Scientist: The target is a bacterial cytoplasmic protein, or possibly one domain of it: MLIRTHKHSINHRAEIEASALCGCFHCCASFRPAEIKDWLDDNRTALCPRCGIDAVIGDASGLPVMTVDFLKQMNRHWF

The starting minibinder is: QNLEGAKIVYKAINIKERKTYYVLQDKNGTVYWIQFKDSKAYVRREFKSMEKLLFYLDYEGNFELIPLQ

In silico complex, binder last:
């Protein structure tokens, strides 16, 4: 589970735009896709609007992006 | 964000994506994963240690690290 989450945090614009909510596994914030201000990788990868880190996952991934424990678990694994 | 006092440790090249990144480490041991775009530096990731960065690079694959210091 945690290892496969990287693919949902990069080159994911279509998935982000299909999401109702996003979570960041760096700062553990949640936000709507419309709050995203900056994109990298030819505008395919979102940067978190709160901390600027490329650790954004949208709920269209099927991952529990609104669950703080999930985000913290992800944080420990990747950072 | 604030990179004052951080030192450049590596240039990292992803040979599959043909992209270049830079690795900085500050006095507290925090490691910064930097990409430049349009002359702006983006701190794409902050790792608690070099070991966490190396874990990420091993997971991703296709990186060559070039020591700069």
């Amino acid at each position: 589970m945690l290892i496969r989450t990287h693919k949902h945090s990069i080159n994911h614009r279509a998935e982000i735009e299909a999401s109702a909510l996003c979570g960041c596994f760096h700062c553990c914030a949640s936000f709507r896709p419309a709050e995203i201000k900056d994109w990298l990788d030819d505008n395919r990868t979102a940067l978190c609007p709160r901390c600027g880190i490329d650790a954004v996952i949208g709920d269209a991934s099927g991952l529990p992006v609104m669950t703080v424990d999930f985000l913290k678990q992800m944080n420990r694994h990747w950072f | 964000q604030n990179l004052e006092g951080a030192k450049i440790v590596y240039k990292a090249i992803n040979i599959k994506e043909r992209k270049t990144y830079y690795v900085l480490q500050d006095k507290n041991g925090t490691v910064y994963w930097i990409q430049f775009k349009d002359s702006k530096a983006y701190v794409r990731r902050e790792f608690k240690s070099m070991e966490k960065l190396l874990f990420y690079l091993d997971y991703e694959g296709n990186f060559e690290l070039i020591p700069l210091q």

Colleague: Every structure and binding verdict here comes from computation rather than measurement.

Scientist: Evaluate E46M/K52A in the binder: better, worse, or equivalent?

Colleague: A far worse binder, by prediction. K52, on the binder's helix, hydrogen-bonds to the backbone of target R76 and H77 and rests against F79. E46, on the binder's fourth strand, only grazes target H26, I53 and F79. The mutant cannot be placed reliably. Alanine lacks lysine's reach and amino group, a plausible cause, although either substitution could be responsible.

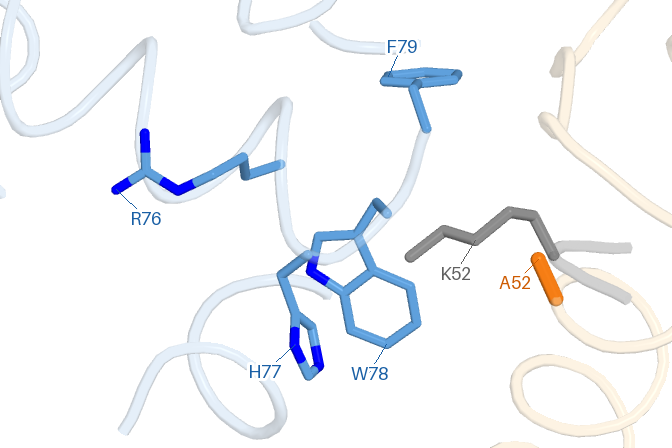
K52A beside target R76, H77, W78 and F79, with the old side chain gray, the new one orange and target residues blue. Only one of the repeated predictions is pictured each time, with dashes for its possible hydrogen bonds; only those that persist from model to model count as bonds in the text.

Scientist: Does Y42V leave binding intact?

Colleague: Yes, predicted binding is essentially untouched. Y42, on the fourth strand, lies against target L40 and L47, whereas valine just brushes L47. The ring seems dispensable, but with nothing gained, the starting design remains the parent, the best so far on which mutants are built.

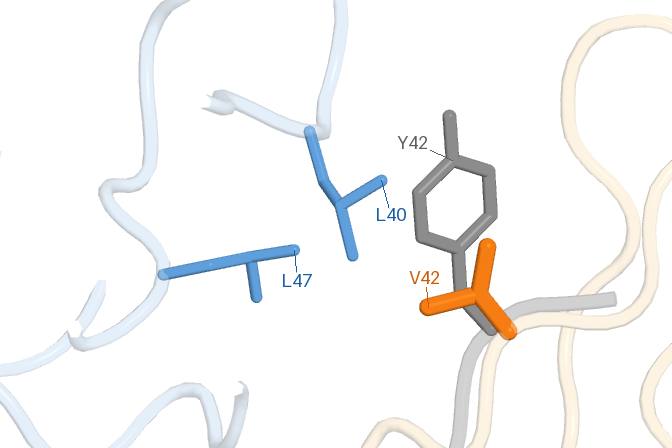
Y42V with target L40 and L47.

Scientist: How does Y59L/E60N look for binding?

Colleague: Poor; modelled binding deteriorates. On the helix, Y59 contacts target I3, H6 and W78 and hydrogen-bonds to the I3 backbone, while E60 skims H6. The mutant's placement is uncertain. Leucine may be too small to replace the aromatic ring, but E60N could contribute too.

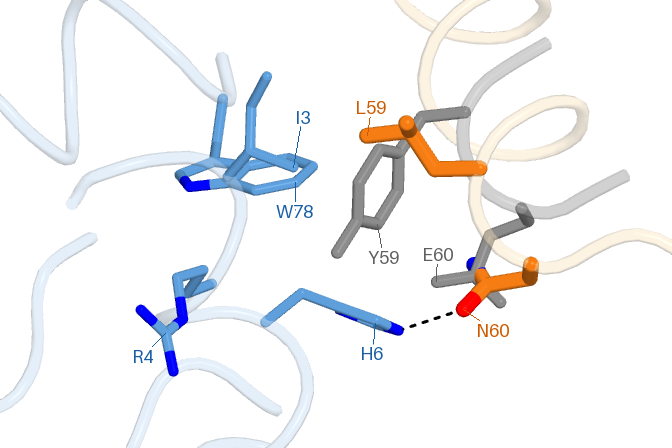
Y59L/E60N with target I3, R4, H6 and W78.

Scientist: After E46P, how well does this binder bind?

Colleague: Probably less well than before, and no dependable complex is predicted. Glutamate's faint contacts here hardly explain that. Proline lacks a backbone amide hydrogen and restricts the chain, so it may distort the fourth strand, which carries several interface residues.

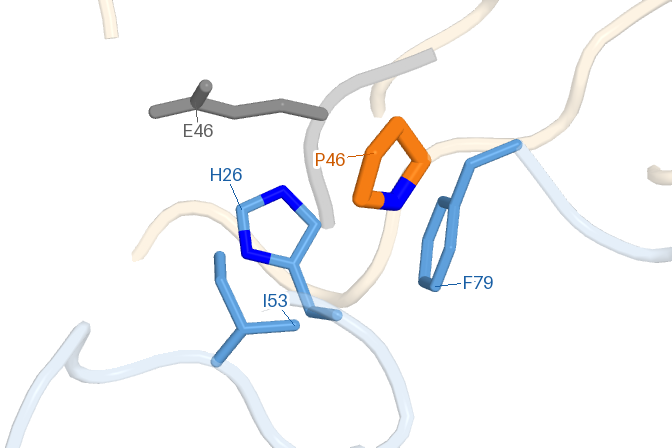
E46P near target H26, I53 and F79.

Scientist: Is I34L/Y56F a better binder, a worse one, or equivalent?

Colleague: Equivalent, as computed, so the parent stays. Position 34, on the third strand, makes no consistent target contact with either side chain. On the helix, F56 sits against target H6, which tyrosine only grazed, but the closer contact brings no evident net benefit.

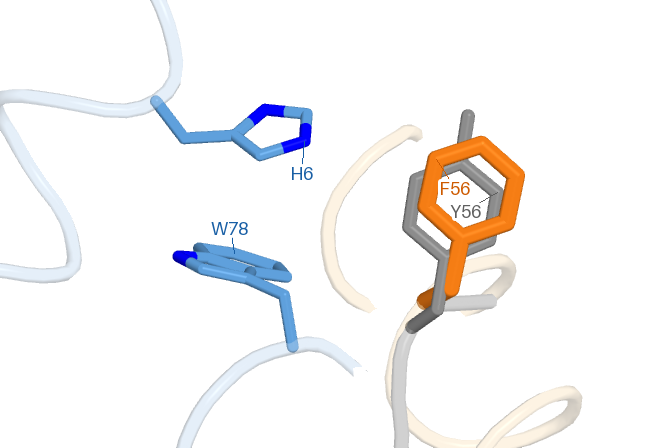
Y56F with target H6 and W78.

Scientist: Does binding survive F55S/E60S?

Colleague: No, it is predicted to suffer badly. The helix residue F55 leans on target H77 and W78, while E60 lightly meets H6, and the mutant has no trustworthy docking position. A small polar serine probably cannot cover those aromatic target residues, though this pair does not separate the two substitutions.

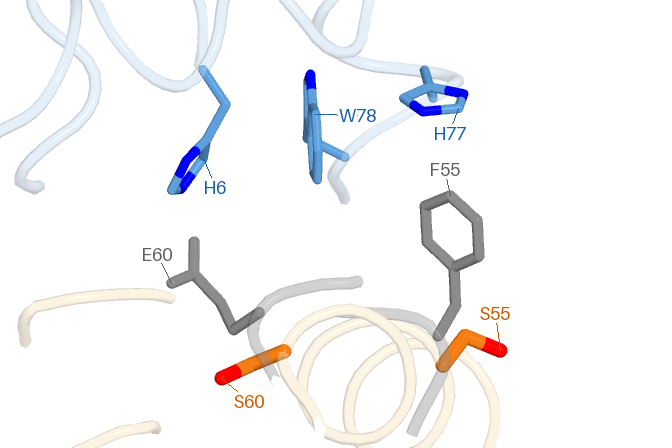
F55S/E60S with target H6, H77 and W78.

Scientist: How does K37A/R44A look?

Colleague: Very poor; expected binding drops sharply. K37, on the third strand, hydrogen-bonds to the target's W39 backbone and touches L40. R44, on the fourth, lies against target L40 and D54, forms salt bridges with D41 and D54, and pairs its backbone with that of D54. The mutant's position is unresolved. Losing both long, positive side chains near an acidic patch is the likely reason.

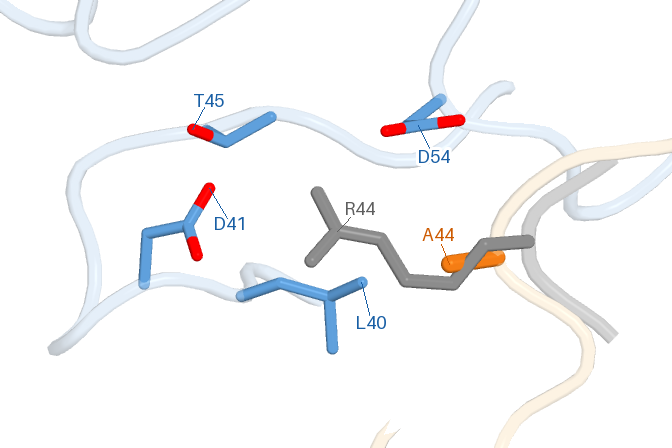
R44A with target L40, D41, T45 and D54.

Scientist: After E60D alone, how well does it bind?

Colleague: Probably far less well, with no convincing complex predicted. Aspartate keeps the charge and is only one carbon shorter, and E60's marginal contact with target H6 doesn't explain the loss. Aspartate's lower helix propensity might matter. This also cautions against blaming only the partner substitutions in the pairs containing E60N and E60S.

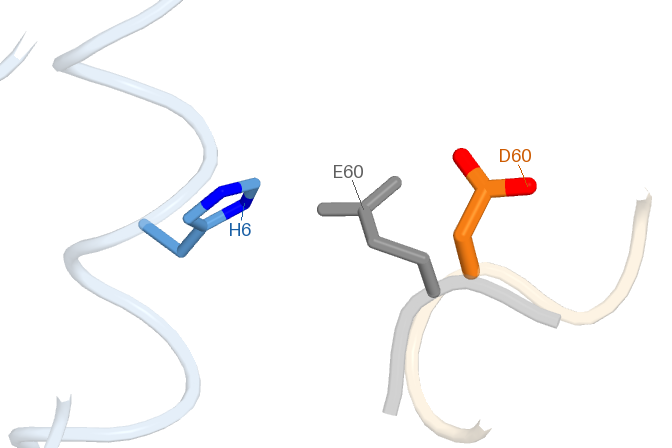
E60D beside target H6.

Scientist: Evaluate R45E/F47R: better, worse, or equivalent?

Colleague: Much worse in the prediction. Both fourth-strand residues press against target F79, and R45 forms a salt bridge with target D54. The mutant finds no reliable fit. Glutamate would face a like charge, and arginine would put a charge where an aromatic ring met F79, so both may hurt.

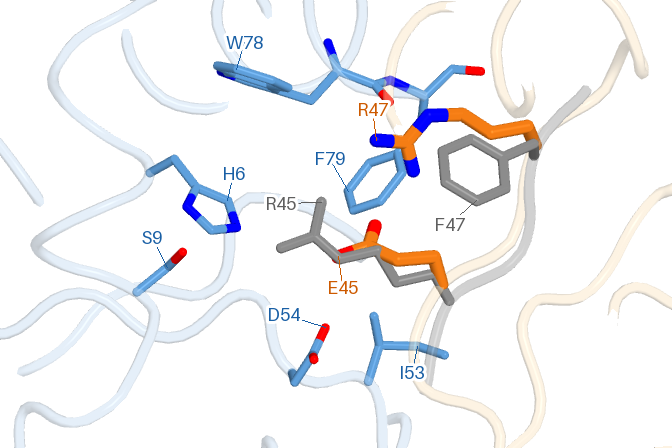
R45E/F47R overlaid on the parent's pose, with target H6, S9, I53, D54, W78 and F79.

Scientist: Does K19L/E46Q leave binding intact?

Colleague: Yes, and it improves predicted binding, so this becomes the parent. K19, on the second strand, had a salt bridge to target D41 but also sat near the positive target R44; leucine makes no lasting target contact. Q46 skims target H26, I53 and F79 as glutamate did. Removing poorly placed charges may help, but no new contact explains the gain, and neither substitution can be credited alone.

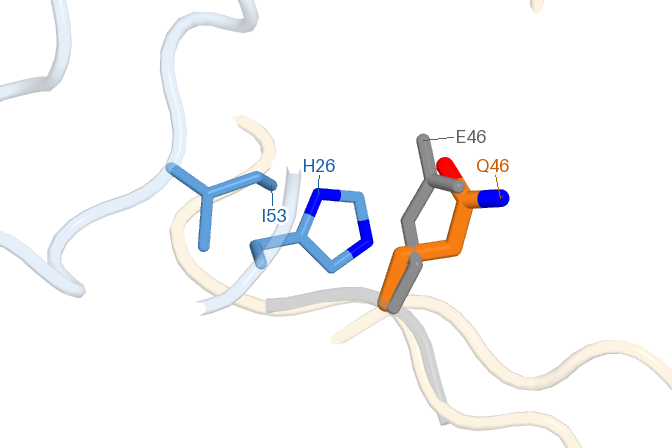
E46Q with target H26 and I53.

Scientist: How does V43Y/Y59F look on that parent?

Colleague: Very poor; computed binding falls steeply, leaving the arrangement uncertain. V43, on the fourth strand, just reaches target G52 and I53, where tyrosine may be too bulky. Phenylalanine at 59 retains a ring for target I3, H6 and W78, but has no hydroxyl to bond with the I3 backbone. Either could matter.

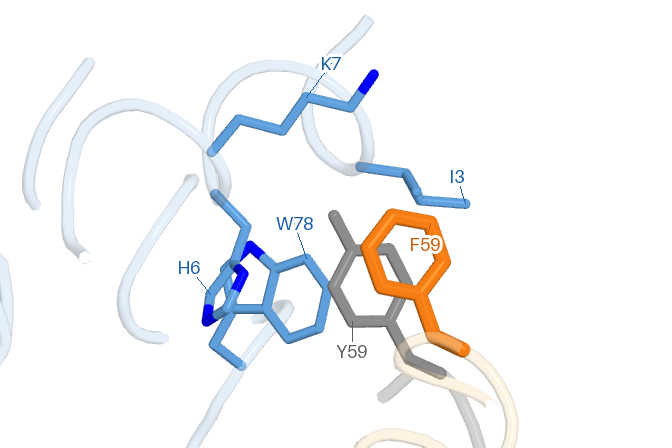
Y59F with target I3, H6, K7 and W78.

Scientist: After Y42I/F55L, how well does it bind?

Colleague: Less well than the parent, the prediction suggests. Y42's packing against target L40 and L47 dwindles to a light touch on L40, and F55's against H77 and W78 to a light touch on H77. Since valine was tolerated at 42, losing the ring at 55 is the likelier cause, though it is not isolated.

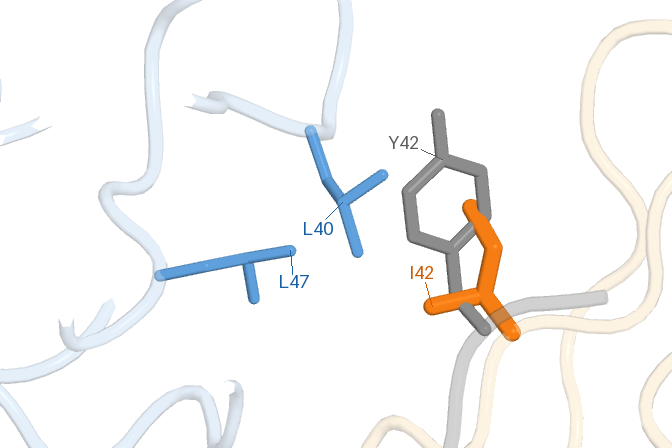
Y42I with target L40 and L47.

Scientist: Is R45K better, worse, or equivalent?

Colleague: A better binder as modelled, and the new parent. In the previous parent, R45 contacts target H6 and hydrogen-bonds to it and to the D54 backbone. Lysine gives those up but keeps the D54 salt bridge and the packing against D54 and F79. Its slimmer tip may fit more easily, but the contacts alone don't explain the improvement.

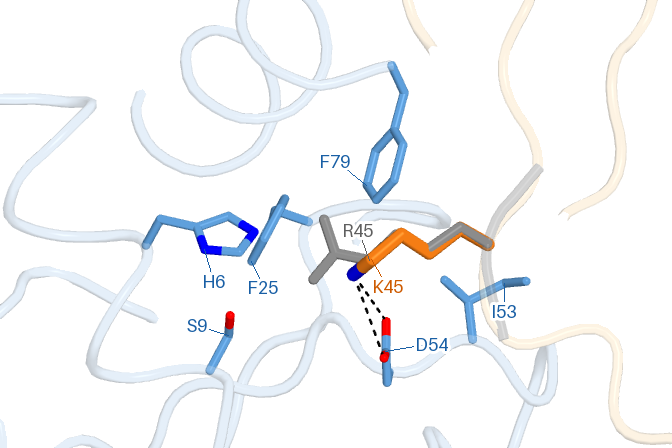
R45K with target H6, S9, F25, I53, D54 and F79.

Scientist: Does R44V/Y59L preserve binding?

Colleague: No, it severely impairs predicted binding, and no clear bound position emerges. Valine cannot reproduce R44's salt bridges to target D41 and D54, and leucine removes the ring lying against target I3, H6 and W78. Separate parts of the interface probably weaken together.

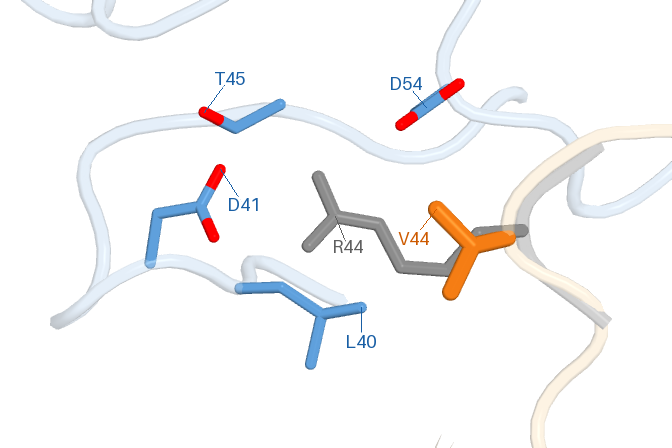
R44V overlaid on the parent's pose, with target L40, D41, T45 and D54.

Scientist: How does R44K/Y59I look for binding?

Colleague: Very poor; modelled binding deteriorates greatly, with no credible placement. Lysine keeps the charge at 44 but may not span target D41 and D54 as arginine's broad tip does. Isoleucine at 59 also removes the aromatic surface facing target I3, H6 and W78, so whether lysine alone would be tolerated is unknown.

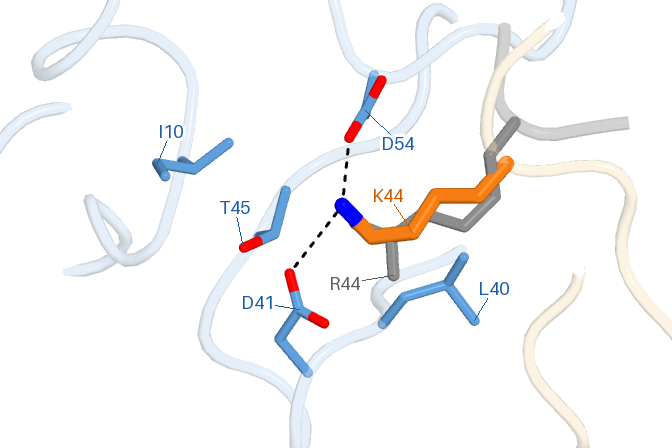
R44K with target I10, L40, D41, T45 and D54.

Scientist: After K45R/F55H, how well does it bind?

Colleague: Probably far less well, according to the prediction. R45 regains its hydrogen bonds to target H6 and the D54 backbone, and H55 still lies against target H77 and W78, so the contacts offer little explanation. The reversion undoes an earlier gain, and the more polar histidine may add a cost of its own when buried.

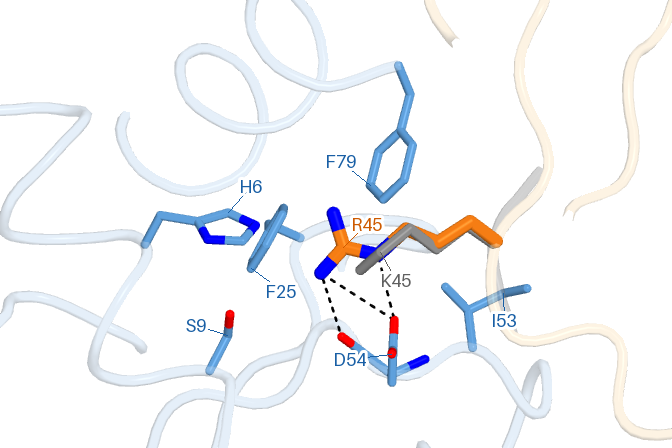
K45R with target H6, S9, F25, I53, D54 and F79.

Scientist: Evaluate Q35T/K52I: better, worse, or equivalent?

Colleague: Far worse, as computed, and the complex is poorly defined. Q35, on the third strand, only brushes target L40. Isoleucine at 52, like alanine earlier, cannot make lysine's hydrogen bonds to the backbone of target R76 and H77. That points toward K52, although both mutants carry a second substitution.

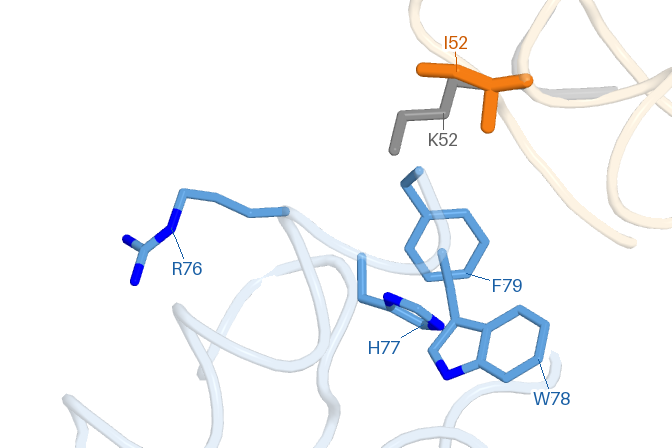
K52I overlaid on the parent's pose, with target R76, H77, W78 and F79.

Scientist: Does F47Y/E60M leave binding intact?

Colleague: Yes, and expected binding improves, making this the parent. Y47 keeps the ring against target F79, while M60 settles against target I10 where glutamate had only grazed H6. Elsewhere, binder K45 gains a hydrogen bond to the target's D54 backbone, and binder K48 loses its backbone bond with F79. The new hydrophobic contact is a plausible benefit, but the credit belongs to the pair.

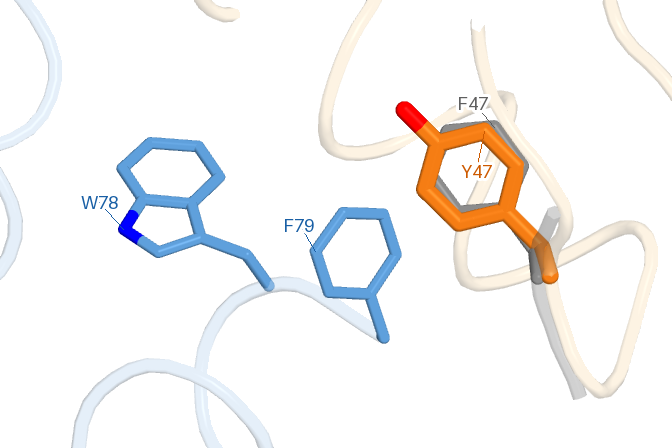
F47Y with target W78 and F79.

Scientist: How does Q46S/M60H look?

Colleague: Very poor; predicted binding declines sharply, and the binder's location becomes doubtful. Serine shortens a side chain that only skims target H26, I53 and F79. Histidine is stiffer and more polar than methionine and may suit target I10 less well, though either substitution could contribute. The parent stays.

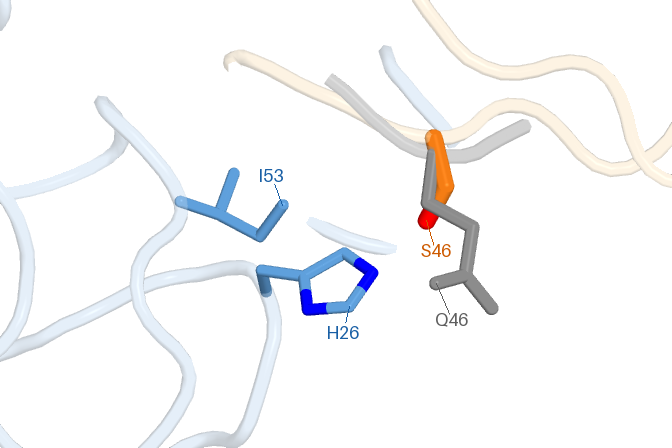
Q46S overlaid on the parent's pose, with target H26 and I53.

Scientist: Which design is best overall?

Colleague: The one carrying K19L/R45K/E46Q/F47Y/E60M. It is predicted to bind far better than the starting design, and its interface is modelled with confidence. Its sequence is: QNLEGAKIVYKAINIKERLTYYVLQDKNGTVYWIQFKDSKAYVRKQYKSMEKLLFYLDYMGNFELIPLQ

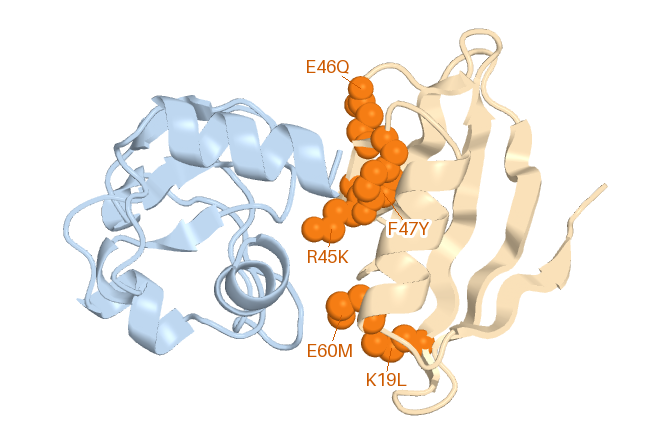
The whole final complex, with the target pale blue, the binder pale orange and the side chains of K19L/R45K/E46Q/F47Y/E60M as orange spheres.

Scientist: What does this target want from a binder?

Colleague: The predictions favor positive side chains on the fourth strand, facing the target's acidic patch: arginine at 44 for target D41 and D54, and lysine in preference to arginine at 45 for D54. Around the target's C-terminal end, they favor an aromatic ring at 47 against F79, phenylalanine at 55 against H77 and W78, and lysine at 52 reaching the backbone of R76 and H77. Farther along the binder's helix, tyrosine at 59 covers target I3, H6 and W78, and methionine at 60 meets I10. Uncharged L19 and Q46 are favored as a pair, while position 42 tolerates valine and 56 phenylalanine.

They disfavor proline at 46 and aspartate at 60, as well as mutants that remove the positive charge at 44, 45 or 52 or replace F55 or Y59. Most of these preferences rest on paired substitutions, so they are less certain for any one position. Even a conservative change at a lightly contacting residue can shift predicted binding a great deal.